# Antibody changes at a modelled interface with CutA

The starting design was an antibody Fv, a paired heavy-chain and light-chain variable domain, with no well-defined position on its target, the bacterial divalent-cation tolerance protein CutA. All structures and outcomes here were computed, and none was tested at the bench.

Target: MTVEPEILVLSTTPTRAEAERLGRLLVDKKLVACVNIIPQITSIFLWEDSVATEEEVLLLMKSTMGRFDDIEKLIKEHHSYSVPEIIATPILKGSREYLSWIHEVTSRTS

Starting design: VH: QVQLVQSGAEVRKPGASVKVSCKASGDTIRYSLISWVRQAPGQGLEWMGSIIPILGETAYAQKFQGRVTITADESTSTAYMELSSLRSEDTAIYYCARGHRWDYALLSWGKGTLVTVSS VL: DIQMTQSPSTLSASIGDRVTITCRASEGIKSWLAWYQQKPGKAPKLLIYKASKLQSGAPSRFSGSGSGTDFTLTISSLQPDDFATYYCQQEKTDPLTFGGGTKLEIK

Here is the predicted structure of the unmutated complex.
């Protein structure tokens, strides 16, 4: 057991199929406990000095701080974007059973 | 490994106050539960209270309500426990301990600070 | 407050013995129970959390079991390093409460 914080990791993909593929891979490798997929978001951002608008898919991943580098590595390896959006924030509060489950799933086995 | 370094032994007279510090070296206390547990000579372990620094949330044992104040300074990774209106029965070793806020298990313990209350 | 009743208060045993220590909570705490080892002049050390999970670095001869109100710490084959006082602690809710301790002595 460690004191590493639980984190919510966010990433976007251009399609739902890609989001589902990444989500399954991340869960299968026990890098995240859960992925929620929001199938349609509107992204507004600055690109080449003008405002761009894109339809994307949002992944919400529940994990621990110690897994972040592995999550980032896996997403970069399998993501269609050359520079994917990958950001994390600590989970400030949660139910004790749920947070414990996140740690159990994402623990490194020896 | 995180080490919890506590301030040195204290001698106080009845009615005085004492403030004990607990510094985490090698890690932040921001996301932890920091608890204070005391042990009178020949006695068991007694929880006094806790703080979760990121939330600023404190909890105190009923026995110490009104006499204990627990604070944290995240910039120095240091927690503090202040006990006022000291009595001779407050003579004890005071431990700080660090754990997760979700299971309350105390993973790391300081070495303890002896507080002696004598006239 | 959840009261923790620990027994026995003192236990004499020999190297190699299988030792059990029990802890009872005054109300259901699911699996939210920790066990600590304390040697004289030292701070307590976490052995078991969540009733049965062995803390990293704790010897594999220690195991915990139970749920609800009744819990057991077991040392499968007692070693010289195991003579200490053991405390249970409920981790369900504040105020955090400890059992009265079990002093394990060499026979």
């Amino acid at each position: 057991m460690t004191v590493e914080p639980e984190i919510l990791v966010l990433s976007t993909t251009p399609t739902r199929a890609e989001a589902e593929r990444l989500g399954r891979l991340l869960v299968d490798k026990k890098l995240v406990a859960c992925v929620n997929i929001i199938p349609q978001i509107t992204s507004i951002f600055l690109w080449e000095d003008s405002v761009a608008t894109e339809e994307e898919v949002l992944l919400l991943m529940k994990s621990t701080m110690g897994r972040f580098d592995d999550i980032e590595k896996l997403i970069k390896e399998h993501h269609s974007y050359s520079v994917p959006e990958i950001i994390a924030t600590p989970i400030l509060k949660g139910s004790r059973e749920y947070l414990s489950w996140i740690h159990e799933v994402t623990s490194r086995t020896s | 490994q995180v080490q919890l370094v506590q301030s040195g032994a204290e001698v106080r007279k009845p009615g005085a106050s004492v403030k004990v510090s607990c510094k985490a070296s090698g890690d932040t206390i921001r996301y932890s539960l920091i608890s204070w547990v005391r042990q009178a000579p020949g006695q068991g372990l007694e929880w006094m209270g806790s703080i979760i620094p990121i939330l600023g949330e404190t909890a105190y044992a009923q026995k110490f309500q009104g006499r204990v104040t627990i604070t944290a300074d995240e910039s120095t990774s240091t927690a503090y426990m202040e006990l006022s209106s000291l009595r001779s029965e407050d003579t004890a070793i005071y431990y700080c301990a660090r754990g997760h806020r979700w299971d309350y298990a105390l993973l790391s313990w300081g070495k303890g600070t002896l507080v002696t209350v004598s006239s | 407050d959840i009261q923790m009743t620990q027994s026995p208060s003192t236990l004499s045993a020999s190297i190699g013995d299988r030792v059990t220590i029990t802890c009872r909570a005054s109300e259901g705490i699911k699996s939210w129970l920790a066990w600590y080892q304390q040697k004289p002049g030292k701070a307590p050390k976490l052995l078991i959390y969540k009733a049965s999970k062995l803390q990293s670095g704790a010897p594999s001869r220690f195991s915990g079991s139970g749920s609800g109100t009744d819990f057991t710490l077991t040392i499968s084959s007692l070693q010289p390093d195991d003579f200490a006082t053991y405390y249970c602690q409920q981790e369900k809710t504040d105020p955090l409460t400890f059992g009265g301790g079990t002093k394990l002595e060499i026979k």

Numbering runs sequentially along each chain, not by an antibody convention. Each round was built on, and compared with, the best design so far.

## Round 1: heavy-chain L55→G and Y104→F

With heavy-chain L55→G and Y104→F, the complex was predicted to form about as readily. The changes removed a side chain from CDR-H2 and a hydroxyl from CDR-H3, but neither design had a reliable pose to interpret. The starting design stayed.

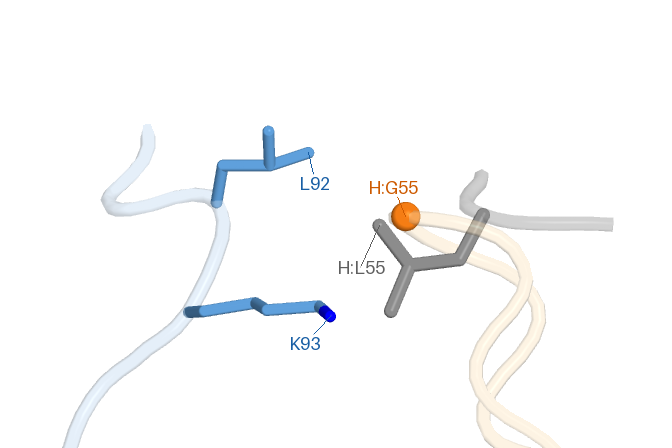
Heavy-chain L55→G with target L92 and K93; in close-ups, the old side chain is gray, the new one orange and target residues blue. Here and below, any dashes link polar atoms that lie close in one sampled model; the discussion ignores those that don't recur across predictions.

## Round 2: heavy-chain S32→D, W102→L and Y104→D

With heavy-chain S32→D, W102→L and Y104→D, the modelled complex seemed more loosely bound. CDR-H1 gained an acid, while CDR-H3 traded its rings at these positions for a leucine and another acid. There was still no dependable pose to explain the result, and the changes were dropped.

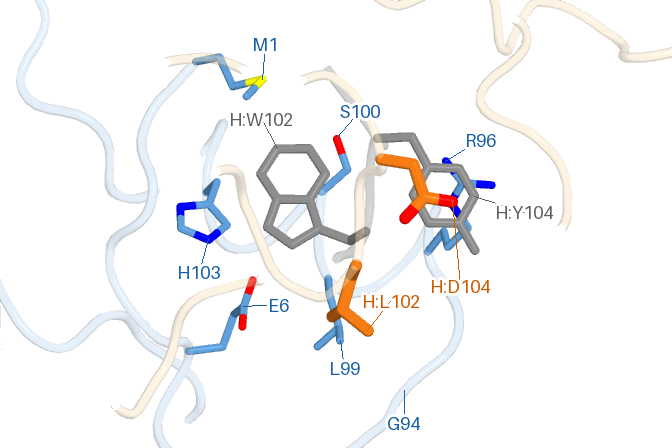
Heavy-chain W102→L and Y104→D with target M1, E6, R96, L99, S100 and H103.

## Round 3: heavy-chain H100→T and light-chain Y49→W

Heavy-chain H100→T with light-chain Y49→W was predicted to stabilize binding. A defined pose emerged, with T100 in CDR-H3 against target M1 and V3, and the framework residue W49 against M1. A compact threonine and a broad indole plausibly suited this hydrophobic N-terminus, though their contributions could not be separated. Both were kept.

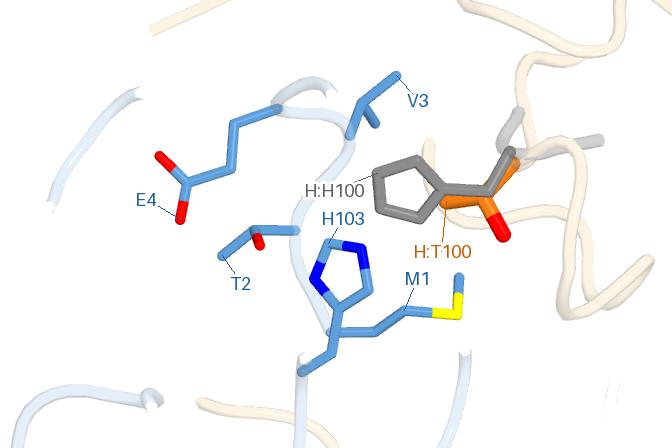
Heavy-chain H100→T with target M1, T2, V3, E4 and H103.

## Round 4: light-chain W32→G and W49→H

After light-chain W32→G and W49→H, the complex was expected to form less readily. W32 in CDR-L1 had rested on target R96, and W49 on target M1. Glycine and histidine offered much less surface, which may be why the pose became uncertain. Both tryptophans stayed.

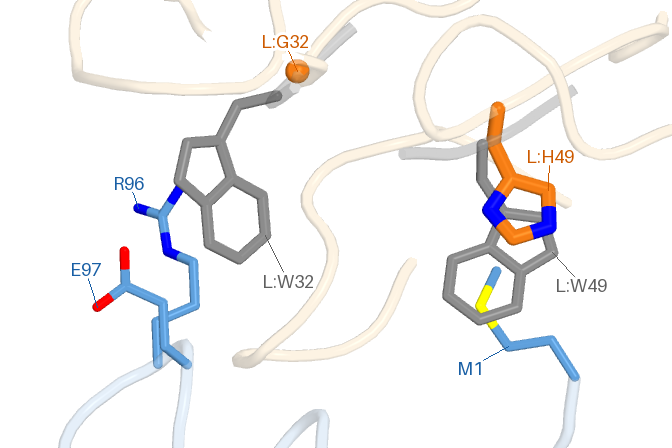
Light-chain W32→G and W49→H with target M1, R96 and E97.

## Round 5: light-chain K30→I and W32→Q

With light-chain K30→I and W32→Q, the predicted complex looked far more loosely bound. K30 had formed a salt bridge with target E97, beside W32 on target R96. The variant had no settled pose, probably because CDR-L1 lost both charge pairing and aromatic packing on this helix. It was discarded.

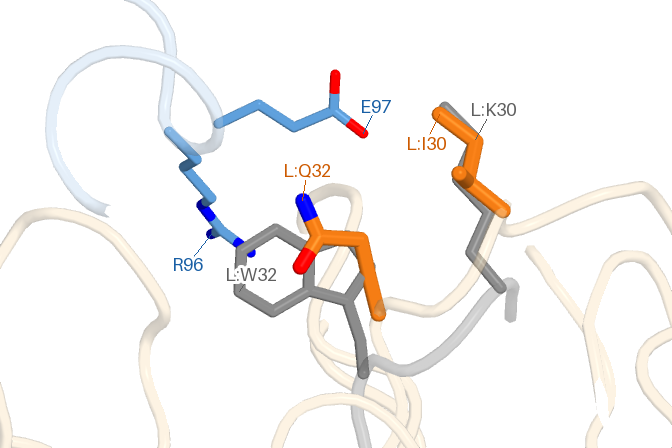
Light-chain W32→Q and K30→I with target R96 and E97.

## Round 6: heavy-chain D103→L, Y104→W and L107→Y

Heavy-chain D103→L, Y104→W and L107→Y were together computed to stabilize binding. Position 103 still lay on target M1, now with a nonpolar side chain better matched to methionine. W104 kept the contact with target R96 using a larger ring, and Y107 reached target V3 as well as M1.

Elsewhere, light-chain E91 gained a salt bridge with R96, while heavy-chain R98 left V3 and heavy-chain A105 left M1. No single change could be credited, and all three were carried forward.

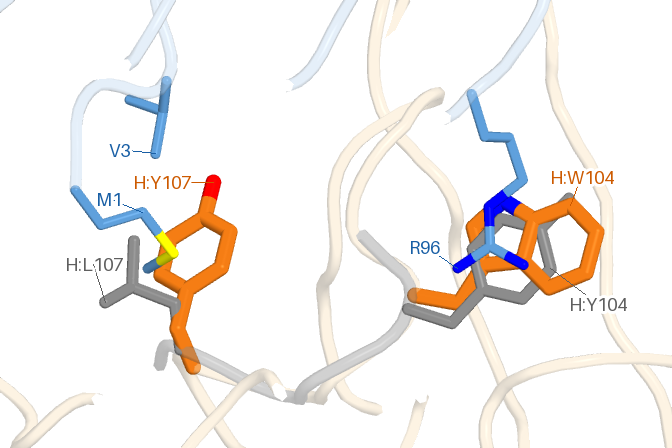
Heavy-chain L107→Y and Y104→W with target M1, V3 and R96.

## Round 7: light-chain W49→L and Q55→F

With light-chain W49→L and Q55→F, the complex was predicted to form less readily. L49 did not hold the tryptophan's contact with target M1, and F55 in CDR-L2 only grazed M1, as glutamine had. Heavy-chain T100 shifted from target V3 to M1, heavy-chain L103 lost M1, and heavy-chain W102 lost its hydrogen bond to target H103. The indole may have supported this whole arrangement. Neither change was kept.

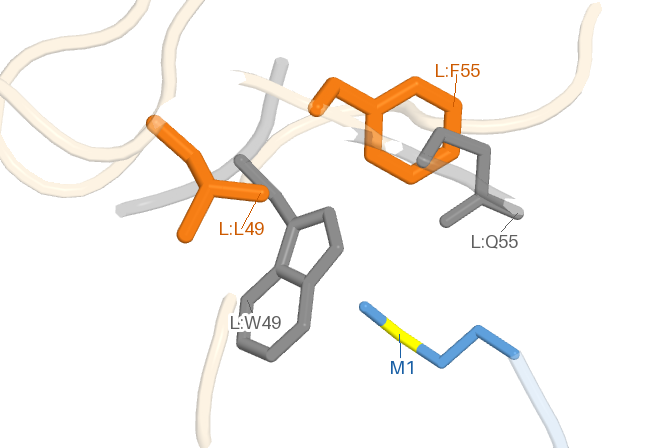
Light-chain W49→L and Q55→F with target M1.

## Round 8: heavy-chain Y107→F and light-chain W32→Q

With heavy-chain Y107→F and light-chain W32→Q, the model suggested a more loosely bound complex. F107 still covered target M1 and V3, but Q32 merely brushed R96, where tryptophan had packed against target R96 and E97. Heavy-chain R98 regained V3, while heavy-chain W102 lost a backbone hydrogen bond to R96. The missing indole seemed the likelier cause, and both changes were dropped.

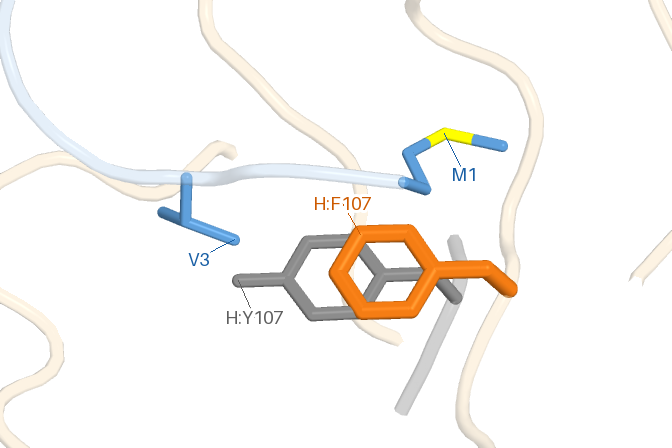
Heavy-chain Y107→F with target M1 and V3.

## Round 9: heavy-chain W104→D, light-chain W32→R and Q55→F

Heavy-chain W104→D with light-chain W32→R and Q55→F was predicted to be strongly destabilizing for binding. Both tryptophans had packed on target R96, while Q55 had only skimmed target M1. Aspartate and arginine could in principle pair with target R96 and E97, yet the pose became unreliable. Charge apparently could not replace the rings, and the variant was set aside.

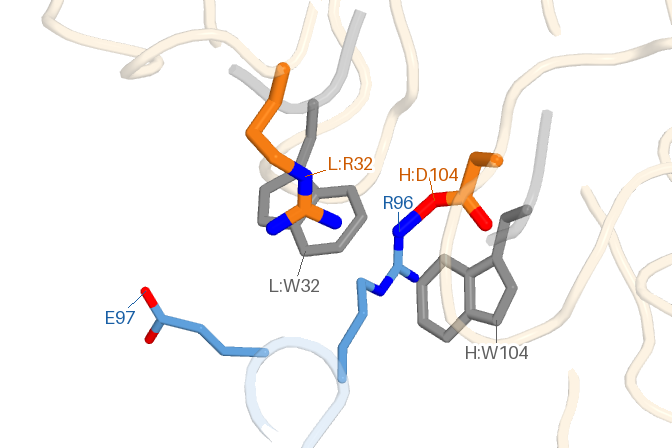
Light-chain W32→R and heavy-chain W104→D with target R96 and E97.

## Round 10: heavy-chain R101→K

With heavy-chain R101→K alone, the complex was expected to form more readily. Lysine kept the salt bridge to target E6 and the hydrogen bond to the backbone of target I91, but lost the one to the L92 backbone. The contacts did not explain the gain, although a smaller charged tip might fit more easily. K101 was carried forward.

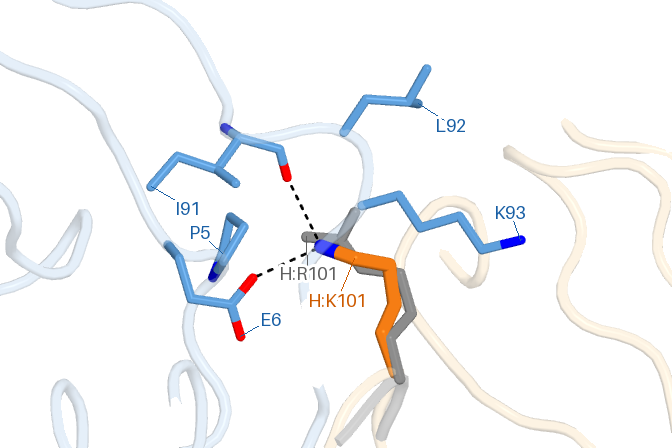
Heavy-chain R101→K with target P5, E6, I91, L92 and K93.

## Round 11: heavy-chain I54→V and light-chain E91→D

With heavy-chain I54→V and light-chain E91→D, the computed complex seemed more tightly bound. Each side chain lost a carbon and kept its chemistry. V54 in CDR-H2 still packed on target L92, and D91 in CDR-L3 retained the salt bridge and backbone hydrogen bond with target R96. The unchanged contacts offered no explanation. Both changes were kept.

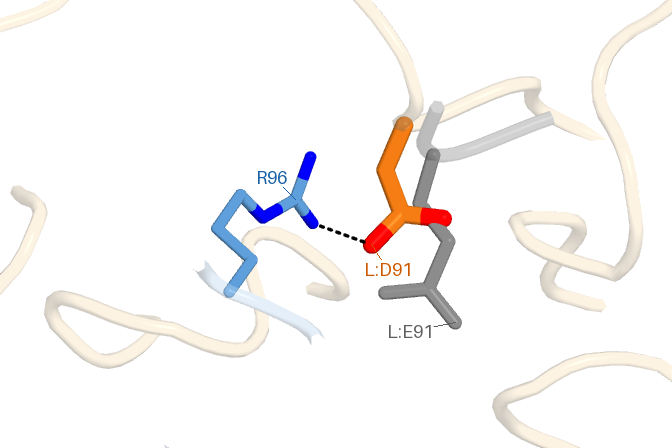
Light-chain E91→D with target R96.

## Round 12: heavy-chain Y31→S and light-chain D91→R

Heavy-chain Y31→S with light-chain D91→R was computed to destabilize binding severely. Y31 in CDR-H1 had lain against target P5, a typical pairing of an aromatic ring with proline, and D91 had countered the charge of target R96. No clear pose survived. Lost packing and repulsion between arginines could both have contributed, and neither change was kept.

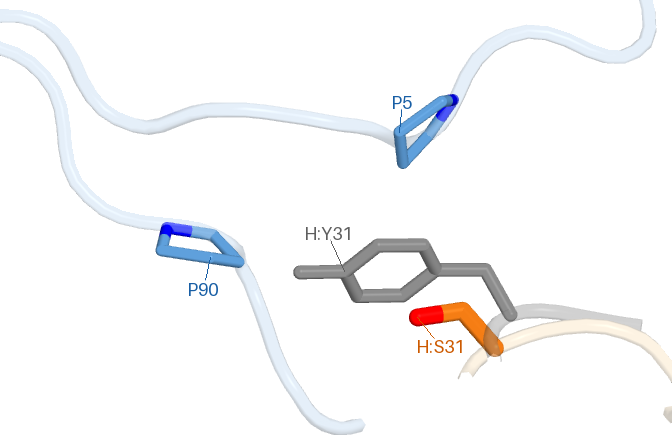
Heavy-chain Y31→S, with the variant laid onto the earlier design's pose, shown with target P5 and P90.

## Round 13: heavy-chain W104→K and light-chain Q55→F

After heavy-chain W104→K and light-chain Q55→F, the complex was predicted to form less readily. K104 hardly reached target R96, having replaced a packing surface with a like charge. This time F55 did pack on target M1, and heavy-chain K101 picked up target L92, but these gains apparently fell short. The best design so far stood.

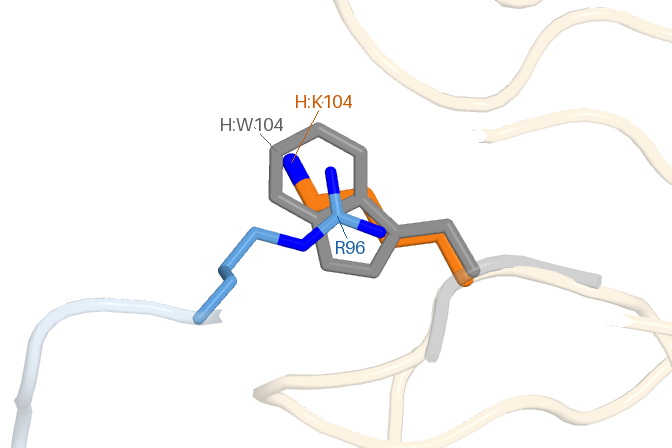
Heavy-chain W104→K with target R96.

## Round 14: heavy-chain L106→F, light-chain L33→F and K92→D

With heavy-chain L106→F and light-chain L33→F and K92→D, the modelled complex seemed more tightly bound. Positions 106 and 33 made no consistent target contact before or after. D92 only grazed target R96, losing the backbone hydrogen bond made by K92, while heavy-chain K101 gained packing on target L92 and heavy-chain W102 a hydrogen bond to target E6. The phenylalanines may have shaped the loops from within, or the acid may have suited nearby R96. All three were kept.

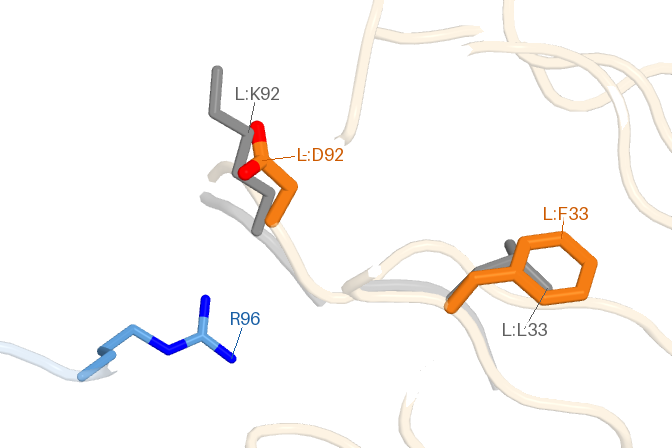
Light-chain K92→D and L33→F with target R96.

## Round 15: heavy-chain L55→P and K101→R, light-chain K53→L

Heavy-chain L55→P and K101→R with light-chain K53→L were predicted to destabilize binding greatly. P55 lost the leucine's packing on target L92 and K93, and L53 lost a faint contact with target E104. R101 kept its links to target E6 and I91 and traded packing on L92 for a backbone hydrogen bond. Arginine had already been less favored in round 10, and proline may also have distorted CDR-H2. The changes were dropped.

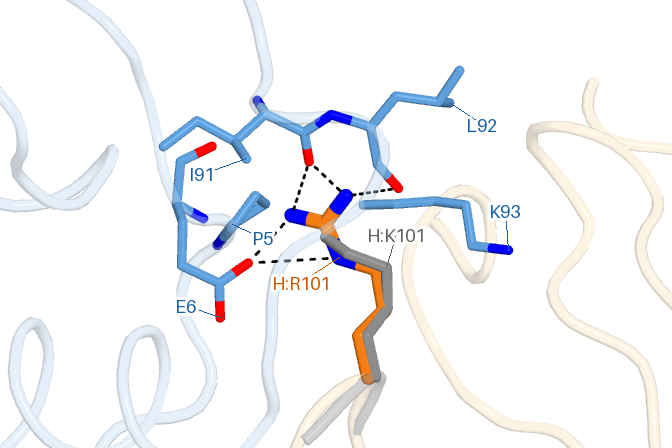
Heavy-chain K101→R with target P5, E6, I91, L92 and K93.

## The final design

The round 14 design was the best overall, with a confidently modelled interface and far better predicted binding than the start. It carried heavy-chain I54→V, H100→T, R101→K, D103→L, Y104→W, L106→F and L107→Y, and light-chain L33→F, Y49→W, E91→D and K92→D.

Final design: VH: QVQLVQSGAEVRKPGASVKVSCKASGDTIRYSLISWVRQAPGQGLEWMGSIIPVLGETAYAQKFQGRVTITADESTSTAYMELSSLRSEDTAIYYCARGTKWLWAFYSWGKGTLVTVSS VL: DIQMTQSPSTLSASIGDRVTITCRASEGIKSWFAWYQQKPGKAPKLLIWKASKLQSGAPSRFSGSGSGTDFTLTISSLQPDDFATYYCQQDDTDPLTFGGGTKLEIK

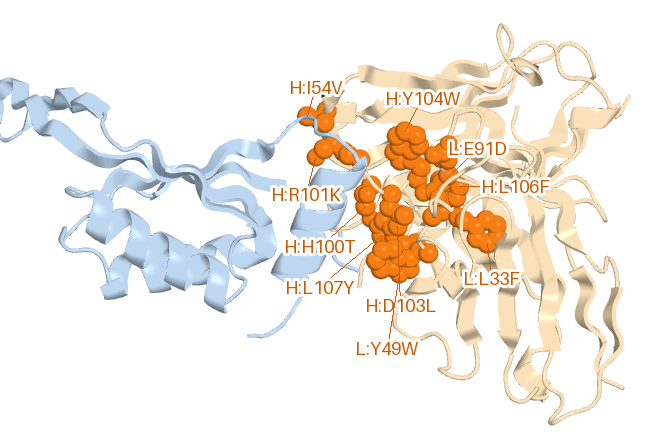
The whole final complex, with the target pale blue, the binder pale orange and side chains that differ from the start as orange spheres.

## What the predictions favored against CutA

At target M1 and V3, the predictions favored a largely nonpolar cover of heavy-chain T100, L103 and Y107 and light-chain W49. At target R96 and E97, they favored tryptophans at heavy-chain 104 and light-chain 32, with complementary charges alongside: light-chain D91 for R96 and light-chain K30 for E97. Heavy-chain W102 linked these patches, packing on target M1, L99, S100 and H103 and hydrogen bonding to E6, R96 and H103, while light-chain K50 hydrogen bonded to S100.

Target E6 and the I91 backbone suited a positive hydrogen-bond donor at heavy-chain 101, where lysine over arginine was the only preference tested in isolation. Nearby, heavy-chain Y31 supplied a ring for target P5 and P90, heavy-chain L55 a hydrophobic surface for L92 and K93, and heavy-chain E57 an acid for K93.

The predictions went against designs that swapped interface aromatics for smaller or charged residues, put positive charge against target R96, or placed proline at heavy-chain 55, though each of these was tried only alongside other changes.